# Side-chain changes in a minibinder against a DUF6036 protein

The target was a bacterial DUF6036 domain-containing protein: MLDYLAIFKELNRKKIKYVVVGGMAVNFHGVPRATYDIDLLLYLEDKNLDKFLSLVKGWGFKPRVPVDIMDFAHKEKREDWIKHKNMKAFNLVNPDWAIREIDIIIDAPVNYRKAINSAKHIRLYAVDIPTISIADLILMKSQSNRKQDRDDIRHLKKILK

The starting design was a 63-residue minibinder: MFLVITTEKGKAVALPFSLEDKEQFELDFNAQVKVLVEELGYTEEEAKKAVKKRVEEVRKELQ

The two are predicted to dock like this:
Amino acid sequence: MLDYLAIFKELNRKKIKYVVVGGMAVNFHGVPRATYDIDLLLYLEDKNLDKFLSLVKGWGFKPRVPVDIMDFAHKEKREDWIKHKNMKAFNLVNPDWAIREIDIIIDAPVNYRKAINSAKHIRLYAVDIPTISIADLILMKSQSNRKQDRDDIRHLKKILK
Amino acid sequence: MFLVITTEKGKAVALPFSLEDKEQFELDFNAQVKVLVEELGYTEEEAKKAVKKRVEEVRKELQ
């Protein structure tokens, strides 16, 4: 449990631009569900990504695919991966932590700049966590055919009044 | 899983929360109470009531 606090405290201390999305965001809006992964919309800019990737590399996170983790901070390589490898997320894994995966979301109908403008700020202890709005979260999940995403949308719509 | 409590002013507080492990539940309950008291101005009694109510709501939703 302290792994979440440590992660978000350091993201904020280093002024990394991010918004929490995915299942954790659903839970942060008050929908009870199990969630272990952290899904992030980062500001996809080389300096912001360099700060984030350096931090998580130092914690022992490694890409699920066999690439240099820091290559994702380079715009040309990142854009090539998106276009030619159909990469929808950059998955970072660490078997030594309770949080085994942090995903940087790439292929989404909402980017950091849009999401942060309407973000809901959730407190984890004294740490402020910008979380994607319910409306934007529904939009992101509407591109999926998974049962969990349909269930999430149903619950989120009940809250969205 | 996170237990999320929305205050009267609309602020939302989330903490990791175990509903299944009795020892961890007690620790998580007390941590949530402490955050409400220290960060959000609740009295201890108000915080305990709020956490208990929210736990009961979440247990019902998970059934």

The site combined helix, loop and strand. Binder Phe2 lay among target Tyr4, Met24, Asn27, Phe28, Thr35 and Leu124. The binder's second strand ran alongside a target strand, with Ala12 and Ala14 hydrogen-bonded to the backbone of target Arg123. Binder Met1 and the end of the binder's second helix gathered around Pro32 in a target loop.

All structures and binding outcomes described here were computed, not measured. Each variant carried one change to the best design so far, called the template.

## 1. Glu61 to Phe

Changing Glu61 to Phe gave a binder predicted to hold the target more tightly than the starting design did. In the binder's second helix, the glutamate had rested against target Pro32. The phenylalanine kept that contact and also reached target His155. Aromatic rings fit well against both proline and histidine, so broader packing probably explained the gain. This variant became the template.

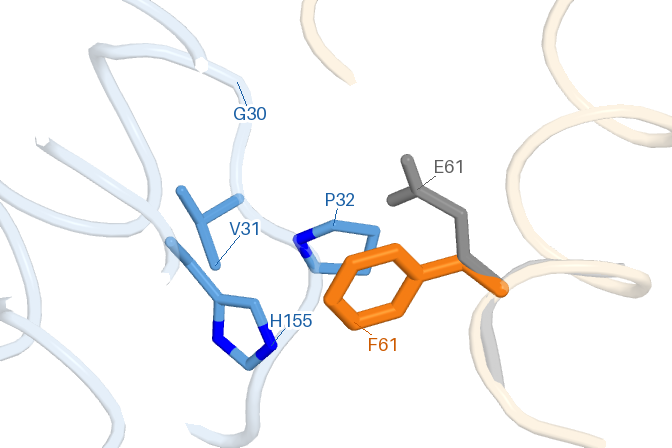
Glu61 to Phe is shown with the old side chain in gray, the new one in orange, and target Gly30, Val31, Pro32 and His155 in blue. Throughout, dashed lines are the polar contacts of just the one model drawn; the text follows the consensus of the predictions, so the two can differ.

## 2. Phe2 to Trp

For Phe2 to Trp, the computed effect on binding was a decrease. Phe2, in the binder's first strand, had nestled against target Tyr4, Met24, Asn27, Phe28 and Leu124, with a backbone hydrogen bond to Asn27. With tryptophan, the binder could not be placed reliably on the target. The larger ring system may have been too bulky for this enclosed position, and Phe2 was retained.

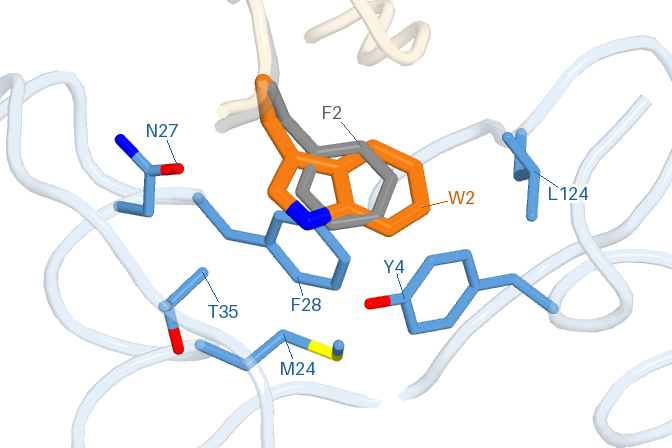
Phe2 to Trp is shown among target Tyr4, Met24, Asn27, Phe28, Thr35 and Leu124.

## 3. Leu15 to Thr

The Leu15 to Thr variant was predicted to bind about as well as the template. Either side chain lay against target Tyr125 from the binder's second strand. Elsewhere, binder Pro16 gained contact with target Tyr125 and binder Glu39 with target Ala126, while binder Phe2 lost contact with target Met24. These shifts may have offset one another. Leu15 was kept.

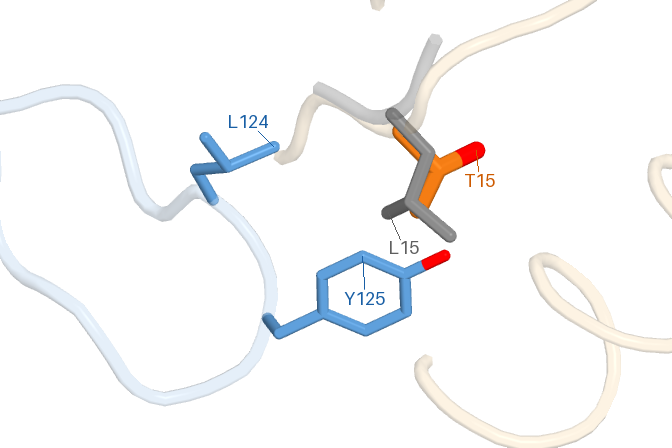
Leu15 to Thr is shown beside target Leu124 and Tyr125.

## 4. Met1 to Arg

The main point about changing binder Met1 to Arg was that it greatly weakened the predicted interaction. The methionine had lain across target Pro32 and Arg33, whereas the variant yielded no dependable model of the complex. Arginine replaced a flexible, nonpolar side chain with a positive one, which would plausibly pack less well and be repelled by Arg33. The change was dropped.

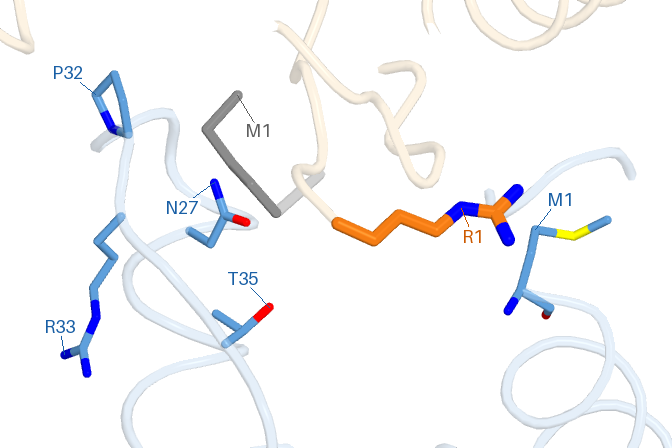
Binder Met1 to Arg is overlaid on the template's pose, near the target's own Met1, Asn27, Pro32, Arg33 and Thr35.

## 5. Leu40 to Glu

Swapping Leu40 to Glu made the design a stronger binder in the prediction. From the binder's first helix, leucine had only grazed target Arg123, but glutamate formed a salt bridge with it. The pairing of opposite charges was the likely benefit, and it apparently outweighed a loss of packing between binder Phe2 and target Asn27. Glu40 joined Phe61 in the template.

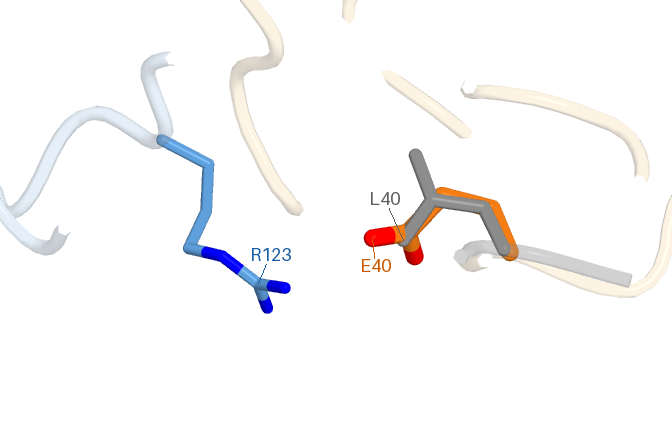
Leu40 to Glu is shown with target Arg123.

## 6. Phe61 to Arg

When Phe61 to Arg was evaluated, the resulting design was predicted to bind far more loosely than the template. Arginine still touched target Pro32 but lost His155, and binder Met1 no longer lay against target Arg33. A flexible, charged chain seemed a poor replacement for a flat ring spanning the proline and histidine. Phe61 stayed.

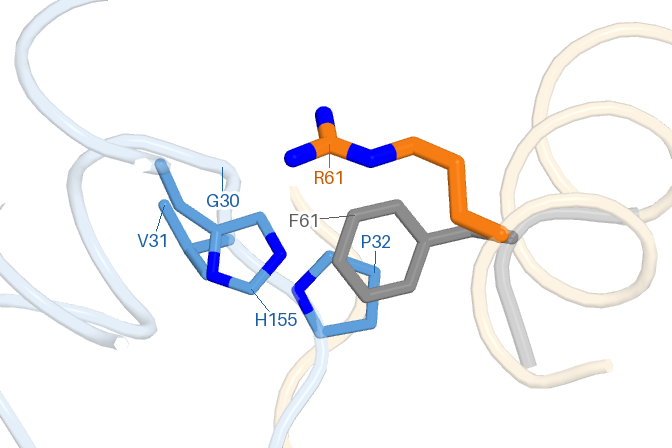
Phe61 to Arg is shown with target Gly30, Val31, Pro32 and His155.

## 7. Phe61 to His

For Phe61 to His, predicted binding decreased. Histidine met target Pro32 and His155 just as phenylalanine had, so the contacts alone did not explain the result. Its smaller, more polar ring may have buried less nonpolar surface. The template was unchanged.

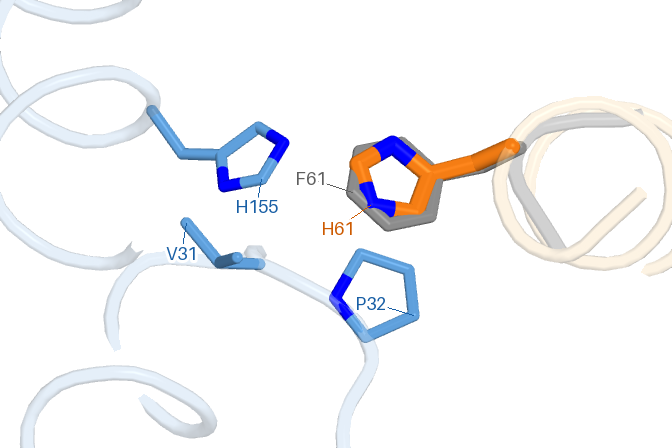
Phe61 to His is shown beside target Val31, Pro32 and His155.

## 8. Phe61 to Tyr

The Phe61 to Tyr variant bound less well than the template in the modelling. Tyrosine preserved the packing against target Pro32 and His155 and even added a hydrogen bond to His155, so no lost contact accounted for the decline. A hydroxyl group must give up bonds to water on entering an interface, and the new bond may not have repaid that cost. Phenylalanine was retained.

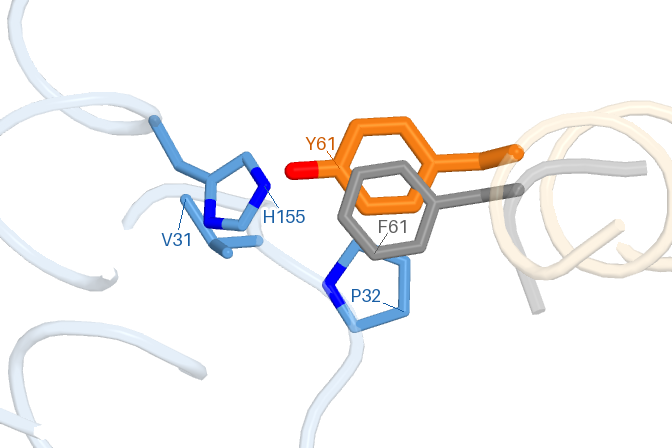
Phe61 to Tyr is shown beside target Val31, Pro32 and His155.

## 9. Phe2 to Leu

The essential result for Phe2 to Leu was a much weaker predicted interaction. In the template, the ring sat against target Tyr4, Met24 and Phe28, while with leucine the binder's placement became uncertain. Leucine is hydrophobic, but smaller and not flat. Together with the tryptophan result, this suggested that the position required a particular size and shape as well as nonpolar character. Phe2 remained.

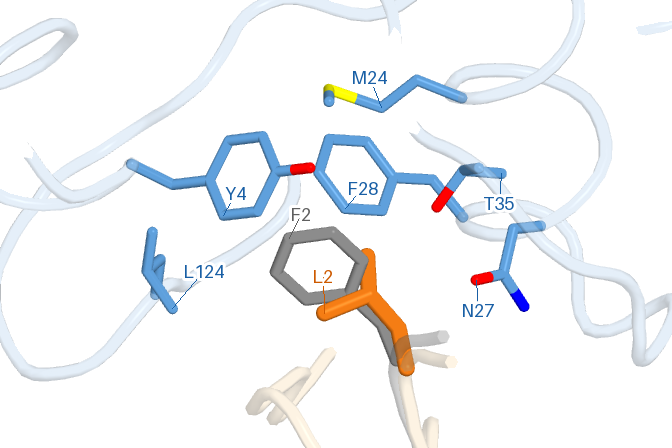
Phe2 to Leu is overlaid on the template's pose, among target Tyr4, Met24, Asn27, Phe28, Thr35 and Leu124.

## 10. Phe61 to Thr

Swapping Phe61 to Thr left a binder expected to be weaker than the template. The short side chain touched target Pro32 but not His155, and binder Met1 lost its contact with target Arg33. Across the residues tried here, the best fit appeared to need both reach and a wholly nonpolar ring. Phe61 was carried forward.

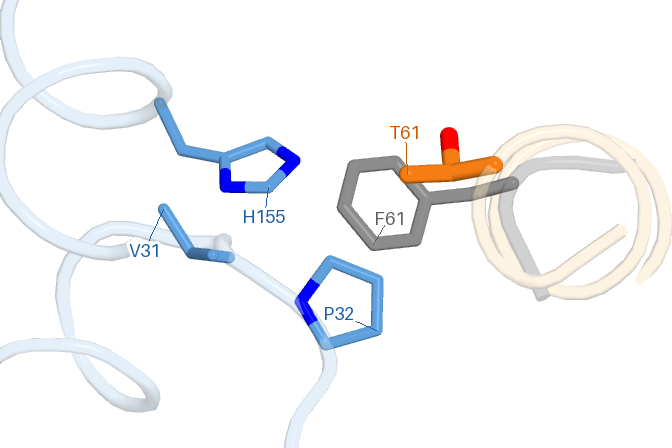
Phe61 to Thr is shown with target Val31, Pro32 and His155.

## 11. Lys11 to Asn

Lys11 to Asn was evaluated next, and the result was a tighter predicted binder than the template. The lysine, on the binder's second strand, had placed a positive charge close to target Arg123. The neutral asparagine made only glancing contact with that arginine, so the gain probably came from relief of repulsion. Asn11 entered the template alongside Glu40 and Phe61.

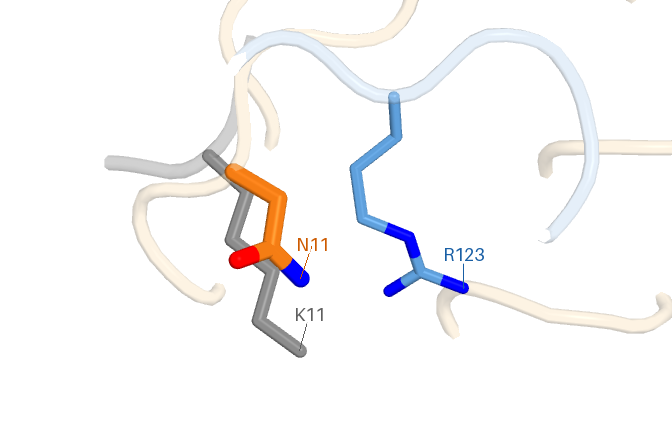
Lys11 to Asn is shown with target Arg123.

## 12. Glu20 to Asp

For Glu20 to Asp, computed binding was essentially unchanged. This position lay in a binder loop, and neither residue made lasting contact with the target. Shortening a side chain outside the interface while keeping its charge presumably altered little that the target encountered. Glu20 was kept.

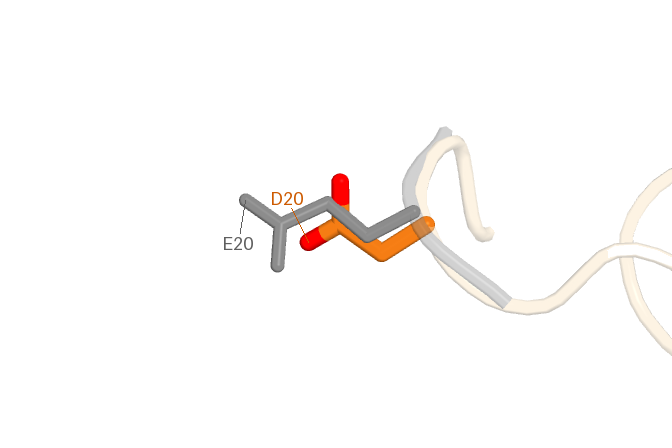
Glu20 to Asp is shown with no target residue near enough to be drawn.

## 13. Ala14 to Ile

The Ala14 to Ile variant was predicted to bind far worse than the template. Alanine had pressed against target Phe28 while its backbone paired with that of target Arg123. With isoleucine, no trustworthy bound arrangement emerged. A branched side chain in a space suited to a methyl group may have pushed the paired strands apart. Ala14 was retained.

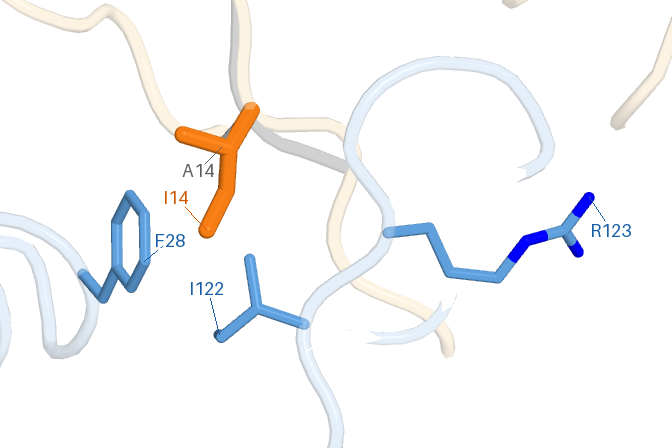
Ala14 to Ile is overlaid on the template's pose, near target Phe28, Ile122 and Arg123.

## 14. Glu40 to Phe

The point to note about Glu40 to Phe was that it weakened the modelled interaction. The ring lay against target Arg123, but the salt bridge was gone. Although aromatic rings can associate favorably with arginine, such packing seemed to be worth less here than an opposite charge. Glu40 stayed.

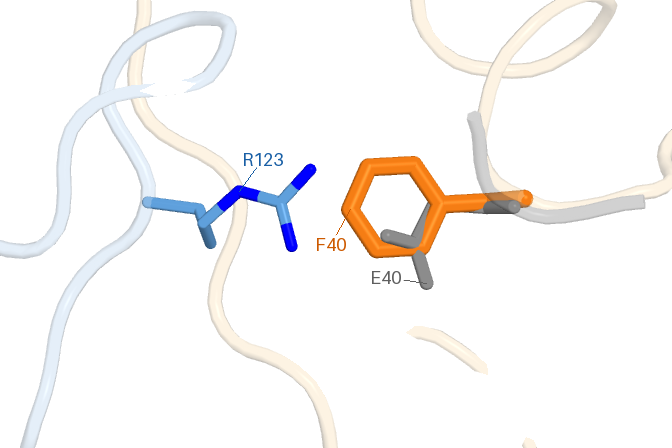
Glu40 to Phe is shown beside target Arg123.

## 15. Glu39 to Asp

Swapping Glu39 to Asp left an about equally good binder in the prediction. Glu39, in the binder's first helix, had formed a salt bridge with target Arg123 in the starting design, but in this template it merely brushed target Tyr125 and Ala126. Aspartate brushed only Tyr125. With binder Glu40 now paired with the arginine, there was probably little to lose by shortening its neighbor. The change was not adopted.

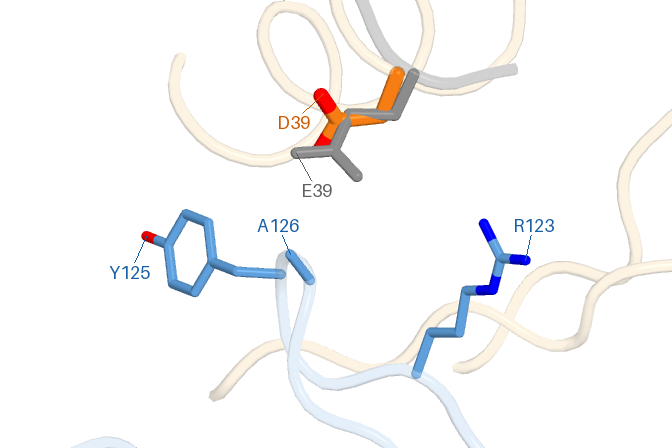
Glu39 to Asp is shown with target Arg123, Tyr125 and Ala126.

## 16. Glu40 to Gln

Changing Glu40 to Gln produced a looser predicted binder than the template. The salt bridge to target Arg123 disappeared, and glutamine found no persistent contact in its place. Because glutamine has nearly the shape of glutamate but is neutral, the comparison pointed to negative charge as the useful property at this position. Glu40 was retained.

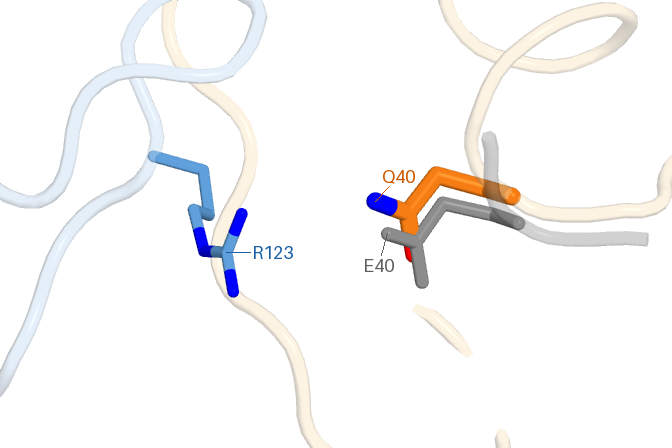
Glu40 to Gln is shown beside target Arg123.

## The final design and the target's preferences

The best design was variant 11, which combined Glu61 to Phe, Leu40 to Glu and Lys11 to Asn: MFLVITTEKGNAVALPFSLEDKEQFELDFNAQVKVLVEEEGYTEEEAKKAVKKRVEEVRKFLQ

It was predicted to bind far better than the starting design, and its interface was modelled with confidence.

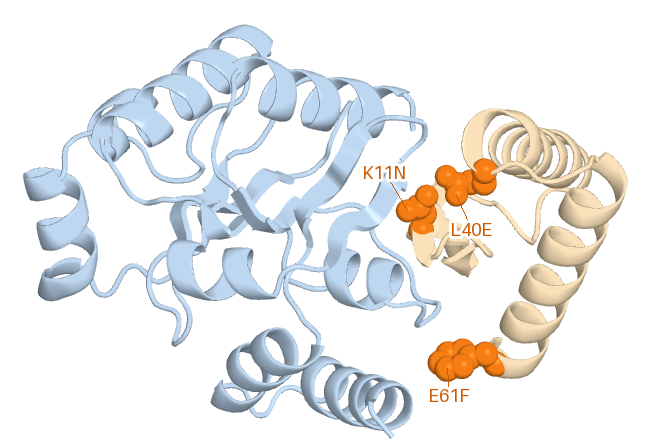
The final complex is shown with the target in pale blue, the binder in pale orange, and the side chains that differ from the start as orange spheres.

The predictions favored a closely fitted nonpolar center, with binder Phe2 against target Tyr4, Met24 and Phe28, and a small alanine at binder position 14 where the strands paired. Tryptophan or leucine at position 2 and isoleucine at position 14 were disfavored.

Around target Pro32, they favored binder Met1, which also reached target Arg33, and binder Phe61, which also reached target His155. Arginine was especially costly at either position, and histidine, tyrosine and threonine all fell short at 61.

Near target Arg123, they favored negative glutamate at binder position 40 over the uncharged alternatives, and neutral asparagine over lysine at 11. Binder positions 15, 20 and 39 each tolerated the one change tried. Overall, the predictions favored a binder that kept both phenylalanines, left room for strand pairing, and avoided placing positive charge beside the target's arginines.